The target is a glyoxalase, and the binder is a nanobody, numbered sequentially along its chain.

Target sequence: MDIKLELVAVPVTDVDRAKAFYERVGFHADHDVTVSEEIRFVQLTPPGSACSIALGKGLTRMAPGSLDNMQVVVEDIEEAHADLRARGIEVTEIMDMPWGSFVYFSDPDGNGWAVQQTKPRTAR

Starting binder sequence: QVQLVESGGGLVQAEGSLRLSCLVSGDISGVYSMGWYRQAPGKQREFVARIYPDGLAVYADSVRGRFTISKDNSKKTLYLQMGSLQPEDTAVYYCRLNSLFGYWGQGTQVTVSS

The two are predicted to dock like this:
């Protein structure tokens, strides 16, 4: 049985603000549908990813900003770090761990993200 | 084991200030950020502020410009300096360490009277 993670809800207070933030990070808004006054669904996909995130009204009962450490991988953390900064995203400096190199950022509601390069970025 | 002990809460008049402290004990290897959350009566717990190891601080819009998060690594203590307090800041404030397993403190009550 092949199972793929397809969609993860990200709890936010202001759907338009969150959509704009994730678009600025570089995610593509695949869908933005208002079903009713109580229900709105926005799907955004990171570049090159099969998994997407969902923002919206009536989508989840998780508290806004309650996700921490949503993780994505990149080929080159130095290029990713520079690109995110150029887009105006407040990101940490690059942090090297034995299992990879990381930068972190948060969305406007405090949902946390990690960007990881799994291969060593520098010779020691 | 990791333990978090908040202190510094209390009753304060509107426009007043408080400083919350969170004393951290135990092994914090793998912690990638520390932060404060709050929960008002009848509301969901909400993010207040987060600080990363390199000093980058992130704030909820409702507190930006009024609150300052900081840490003292030598004392293993996380701080939240709260200024220009308003009645809507009334809540139980929780310290949190973010790692593979999140750790929460027991909370400290902050009450802002008008």
């Amino acid at each position: 049985m092949d199972i793929k993670l397809e969609l993860v809800a990200v709890p936010v207070t202001d759907v338009d603000r969150a959509k704009a933030f994730y678009e600025r990070v570089g995610f593509h808004a695949d869908h933005d549908v208002t079903v009713s006054e109580e229900i709105r669904f926005v799907q955004l996909t990171p570049p090159g990813s099969a998994c997407s995130i969902a923002l919206g009204k009536g989508l989840t009962r998780m508290a806004p900003g309650s996700l921490d450490n949503m993780q994505v991988v990149v080929e080159d953390i130095e290029e990713a770090h520079a690109d995110l900064r150029a887009r105006g995203i407040e990101v940490t400096e690059i942090m090297d761990m034995p299992w990879g190199s990381f930068v972190y950022f948060s969305d406007p509601d405090g949902n946390g993200w990690a960007v990881q390069q799994t291969k060593p970025r520098t010779a020691r | 084991q990791v333990q978090l002990v908040e202190s510094g809460g209390g009753l304060v008049q509107a426009e007043g200030s408080l400083r919350l402290s969170c004393l951290v004990s135990g092994d914090i290897s793998g912690v990638y950020s520390m932060g404060w959350y709050r929960q008002a009566p009848g509301k969901q717990r909400e993010f207040v502020a987060r600080i990363y190891p390199d000093g980058l601080a992130v704030y909820a819009d409702s507190v930006r410009g009024r609150f300052t998060i900081s840490k003292d690594n030598s004392k293993k203590t996380l701080y939240l300096q709260m200024g220009s307090l308003q009645p809507e800041d009334t809540a139980v404030y929780y310290c949190r360490l973010n790692s593979l397993f999140g750790y929460w403190g027991q909370g400290t009550q902050v009450t802002v009277s008008s």

All structures and binding effects described here are computed rather than measured.

The binder's G102, in CDR3, has no steady contact with the target. Is the G102→T variant predicted to enhance binding?

Result: Yes, and it becomes the template, the design on which further substitutions are made. Threonine makes no steady contact either, so the contacts do not explain the gain.

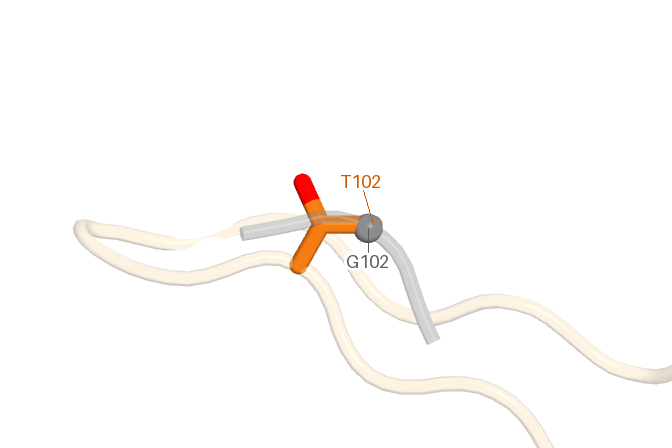
G102→T, with no target residue close enough to draw; close-ups show old side chains in gray, new ones in orange and target residues in blue. These views use one predicted model apiece and draw its polar contacts as dashes; the text counts only contacts that most of the models share.

The binder's L100, also in CDR3, has no lasting hold on the target. What is the predicted binding consequence of L100→I?

Result: None. Isoleucine also makes no steady contact, which probably makes this swap of similar side chains immaterial. The template keeps leucine.

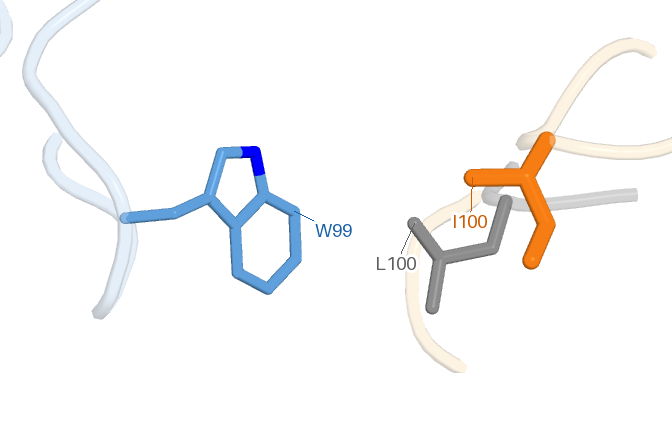
L100→I beside target W99.

In CDR2, R50 hydrogen-bonds to target S106 and the backbone of target G110. Which way does predicted affinity move with R50→Q?

Result: Sharply downward. The variant finds no reliable binding position. Glutamine is shorter and uncharged, and probably cannot reproduce arginine's bonds.

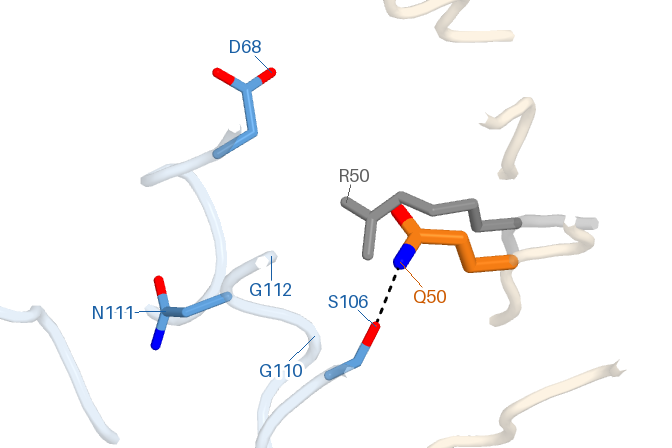
R50→Q near target D68, S106 and G110.

G30 in CDR1 has no steady target contact, while L56 in CDR2 rests against target E90, V91 and T92. Is G30→Y + L56→M predicted to enhance binding?

Result: Yes, and both substitutions join the template. Y30 lies against target M97, P98 and W99, M56 keeps leucine's partners, and binder L100 now meets target W99. Covering this hydrophobic patch plausibly helps, though the two substitutions are not separated here.

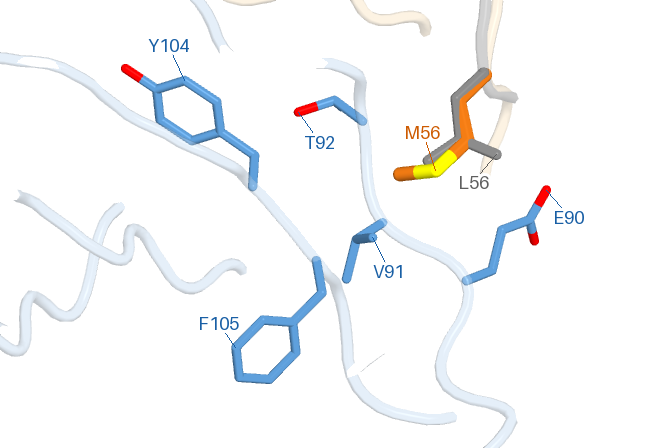
L56→M against target E90, V91 and T92.

Y32 in CDR1 touches target N69 and Y104, and R96 in CDR3 forms a salt bridge with target D68. What, is the predicted effect of Y32→L + R96→Y?

Result: Decline, and a large one. L32 retains only target Y104, Y96 has no steady partner, and binder L100 leaves target W99. The smaller side chain at 32 and the missing salt bridge could both contribute.

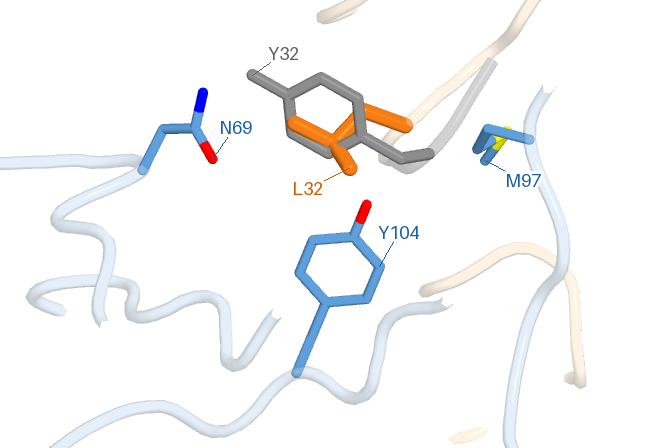
Y32→L near target N69, M97 and Y104.

D54 in CDR2 sits against target T92 and hydrogen-bonds to the backbone of target E93, despite sharing that residue's negative charge. Where does predicted affinity go with D54→V?

Result: Steeply downward. Valine only grazes target E93. Its side chain cannot hydrogen-bond, and relieving the charge repulsion apparently does not compensate.

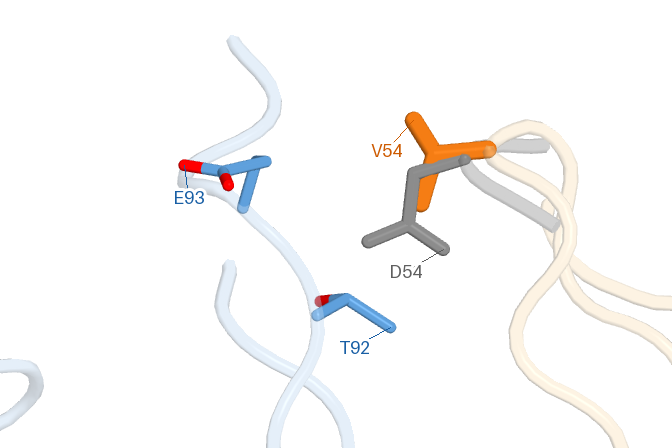
D54→V beside target T92 and E93.

The binder's R96 pairs with target D68. Does the R96→D variant enhance predicted binding?

Result: No, it greatly reduces it, leaving the binder's placement uncertain. An acid facing another acid probably turns attraction into repulsion.

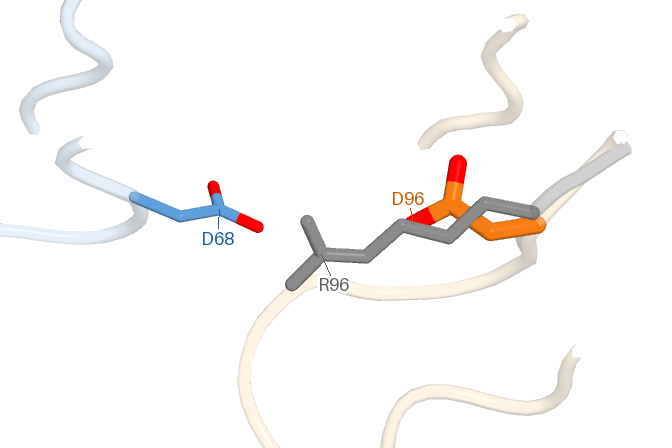
R96→D near target D68, with the variant laid onto the template's pose.

The binder's Y30 covers target M97, P98 and W99, while its R96 bridges to target D68. Which word describes the predicted consequence of Y30→N + R96→T?

Result: Decline. N30 keeps target M97 and W99 but loses P98, and T96 makes no steady contact. Reduced packing, the lost charge pair or both may be responsible.

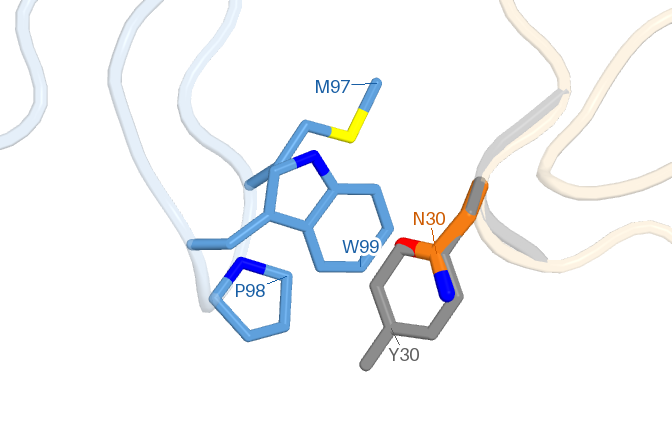
Y30→N beside target M97, P98 and W99.

Besides Y30 on the target's M97–W99 patch, the binder has V58, in CDR2, against target S106. Which direction does predicted affinity take with Y30→F + V58→Q?

Result: Far downward, with no dependable model of the complex. Phenylalanine lacks tyrosine's hydroxyl, and glutamine is longer and more polar than valine, but neither substitution can be singled out.

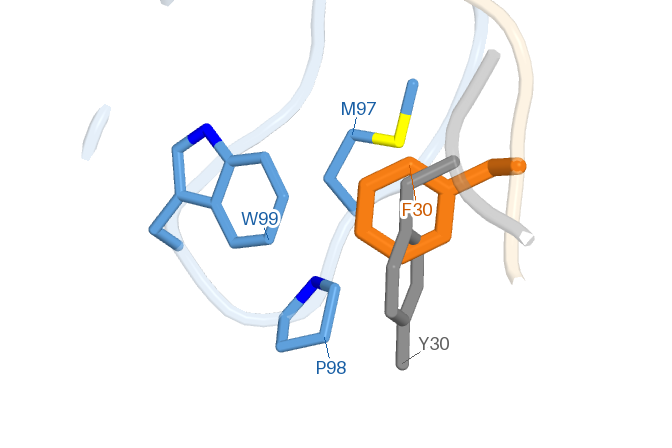
Y30→F near target M97, P98 and W99, with the variant laid onto the template's pose.

The binder's D54 engages target T92 and E93, and its R96 pairs with target D68. Is D54→A + R96→H expected to enhance binding?

Result: No, it reduces predicted binding. A54 has no steady contact, and H96 only brushes target D68, which now forms a salt bridge with binder R50. That replacement may cushion the loss. The drop is milder than with D54→V, so valine's branched shape may carry a cost of its own.

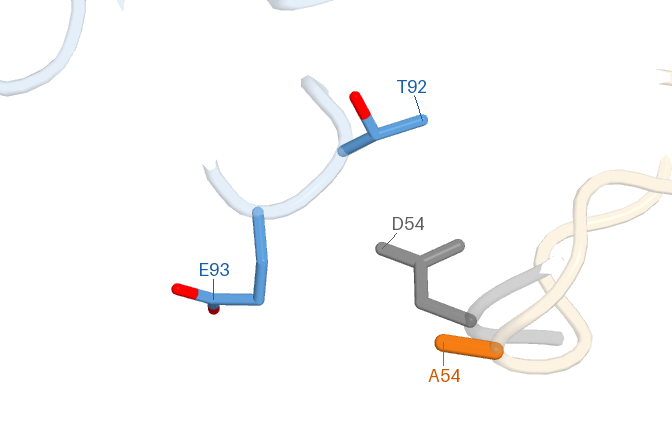
D54→A beside target T92 and E93.

Y52 in CDR2 lies against target T92 and Y104 and hydrogen-bonds to target S106, whereas binder Y59 has no steady contact. What is predicted for binding with Y52→R + Y59→W?

Result: Decline, a severe one. No convincing binding arrangement emerges. Flexible, charged arginine may fit the ring's site poorly, although W59 could share the blame.

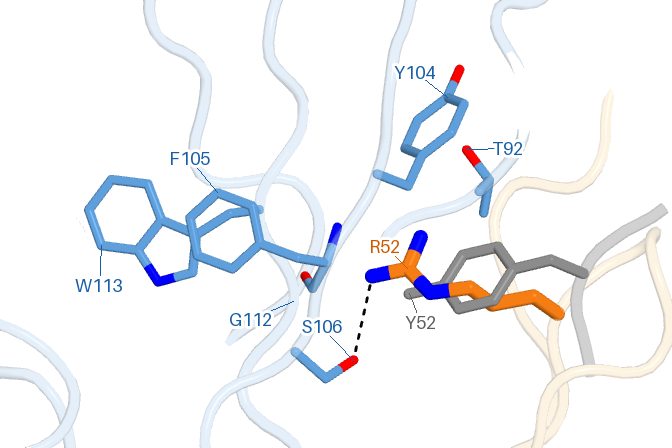
Y52→R near target T92, Y104 and S106.

The binder's Y52 offers its ring to target T92 and Y104 and its hydroxyl to target S106. Which way does predicted affinity move with Y52→F?

Result: Sharply downward. Phenylalanine preserves the packing but loses the hydrogen bond. Only the hydroxyl has been removed, which suggests that this bond matters greatly.

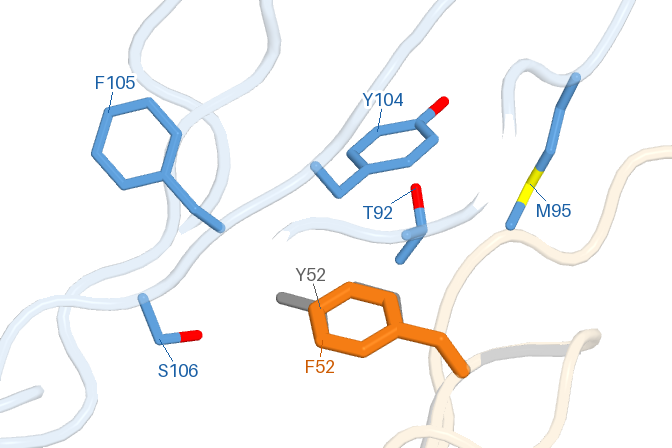
Y52→F among target T92, Y104 and S106.

The binder's Y30 spans target M97, P98 and W99. Does Y30→Q enhance predicted binding?

Result: No, it reduces it. Glutamine touches only target W99. This substitution isolates position 30 and suggests that tyrosine's broad ring covers the patch better than a narrow polar side chain.

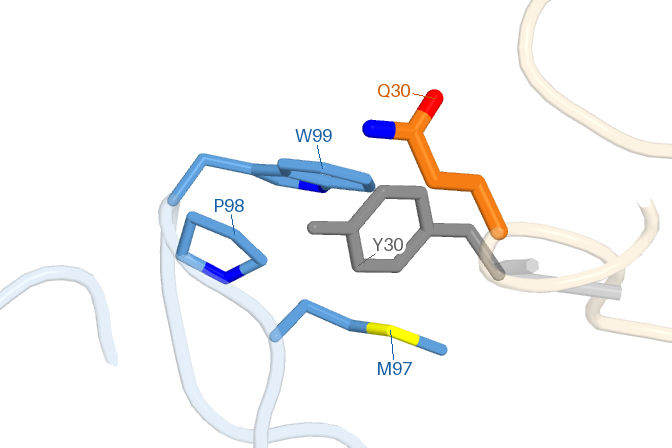
Y30→Q beside target M97, P98 and W99.

The binder's Y52 combines packing on target T92 and Y104 with a bond to target S106. What verdict sums up the predicted effect of Y52→Q?

Result: Decline, by a wide margin. The binder has no well-defined position on the target. Glutamine can hydrogen-bond, but probably lacks the necessary reach and flat surface.

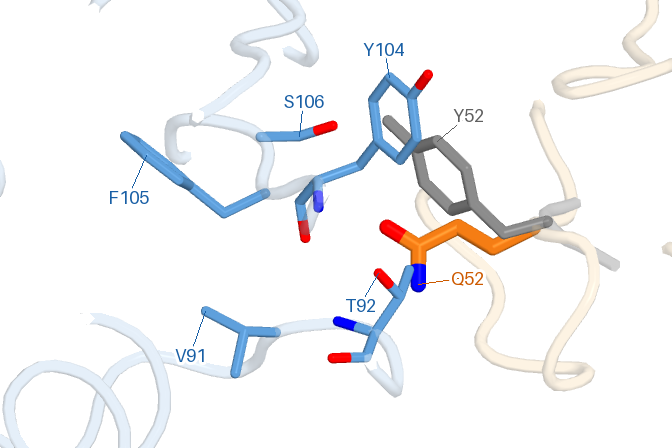
Y52→Q near target T92, Y104 and S106, with the variant laid onto the template's pose.

The binder's R50 reaches target S106 and the backbone of target G110. Where does predicted affinity go with R50→T?

Result: Far downward, and the complex cannot be modelled reliably. Threonine fares like glutamine, suggesting that polarity is insufficient without arginine's length or charge.

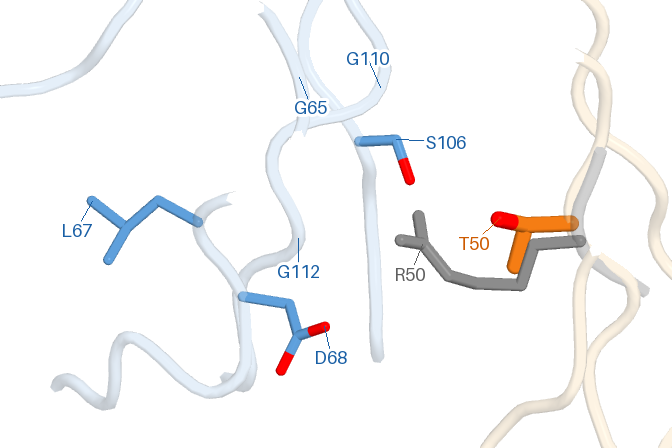
R50→T near target D68, S106 and G110.

The binder's Y52 contacts target T92, Y104 and S106. Is Y52→L predicted to enhance binding?

Result: No, it greatly reduces predicted binding, and the binding position becomes doubtful. Leucine offers neither ring nor hydroxyl. Taken together, the variants at 52 suggest that the site needs both.

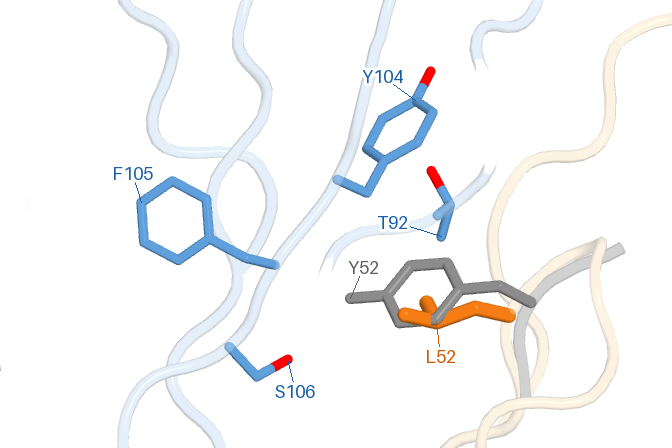
Y52→L near target T92, Y104 and S106.

The binder's V58 rests against target S106. What is the predicted binding consequence of V58→N?

Result: Decline. Asparagine keeps the contact and even adds a hydrogen bond to target S106, so the contacts do not explain the loss. Burying a polar amide may cost more than the bond repays.

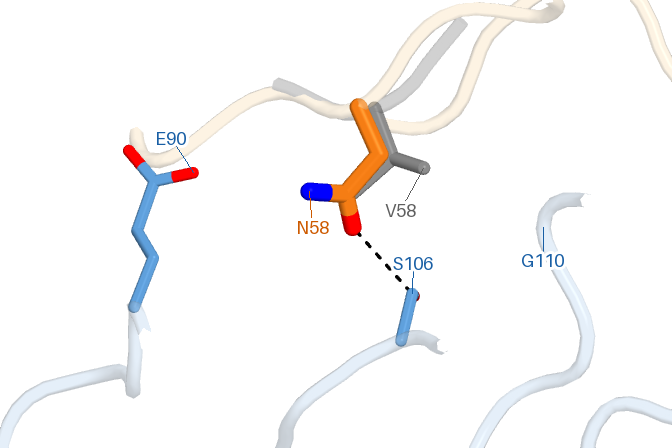
V58→N near target E90, S106 and G110.

P53 in CDR2 touches target M95. Which direction does predicted affinity move with P53→F?

Result: Strongly upward, and F53 enters the template. Phenylalanine retains target M95 and also reaches target T92 and Y104. Its larger ring probably fills hydrophobic space that proline leaves open.

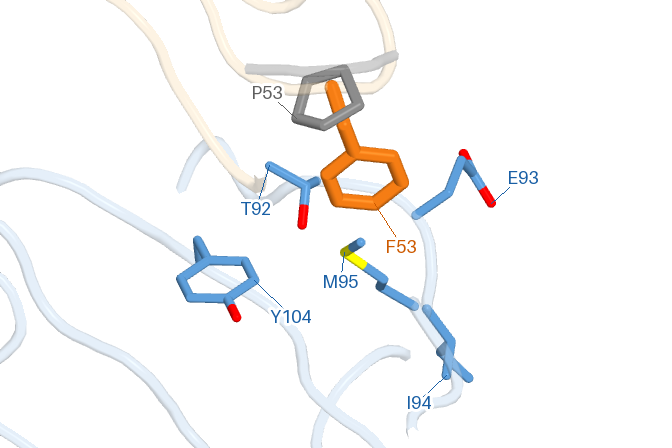
P53→F against target T92, M95 and Y104.

The best design is therefore G30→Y + P53→F + L56→M + G102→T. It is predicted to bind far better than the starting nanobody, with a confidently modelled interface.

Final binder sequence: QVQLVESGGGLVQAEGSLRLSCLVSGDISYVYSMGWYRQAPGKQREFVARIYFDGMAVYADSVRGRFTISKDNSKKTLYLQMGSLQPEDTAVYYCRLNSLFTYWGQGTQVTVSS

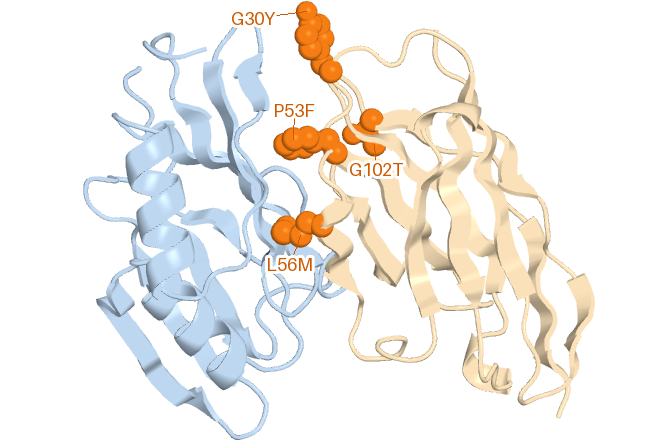
The final complex, with the target in pale blue, the binder in pale orange and side chains that differ from the start as orange spheres.

The predictions favor a binder with aromatic rings over the target's hydrophobic surfaces: F53 against target T92, M95 and Y104, and Y30 across target M97, P98 and W99. Binder position 52 favors tyrosine, whose ring packs while its hydroxyl bonds to target S106.

They also favor keeping binder R50 for target S106 and G110, binder R96 for target D68, and binder D54 for the backbone of target E93. Valine suits binder position 58, while Y32 and M56 are retained without having been tested individually.

The changes they disfavor are shortening either arginine, placing an acid opposite target D68, removing the hydroxyl at 52, putting valine at 54 and introducing an amide at 30 or 58.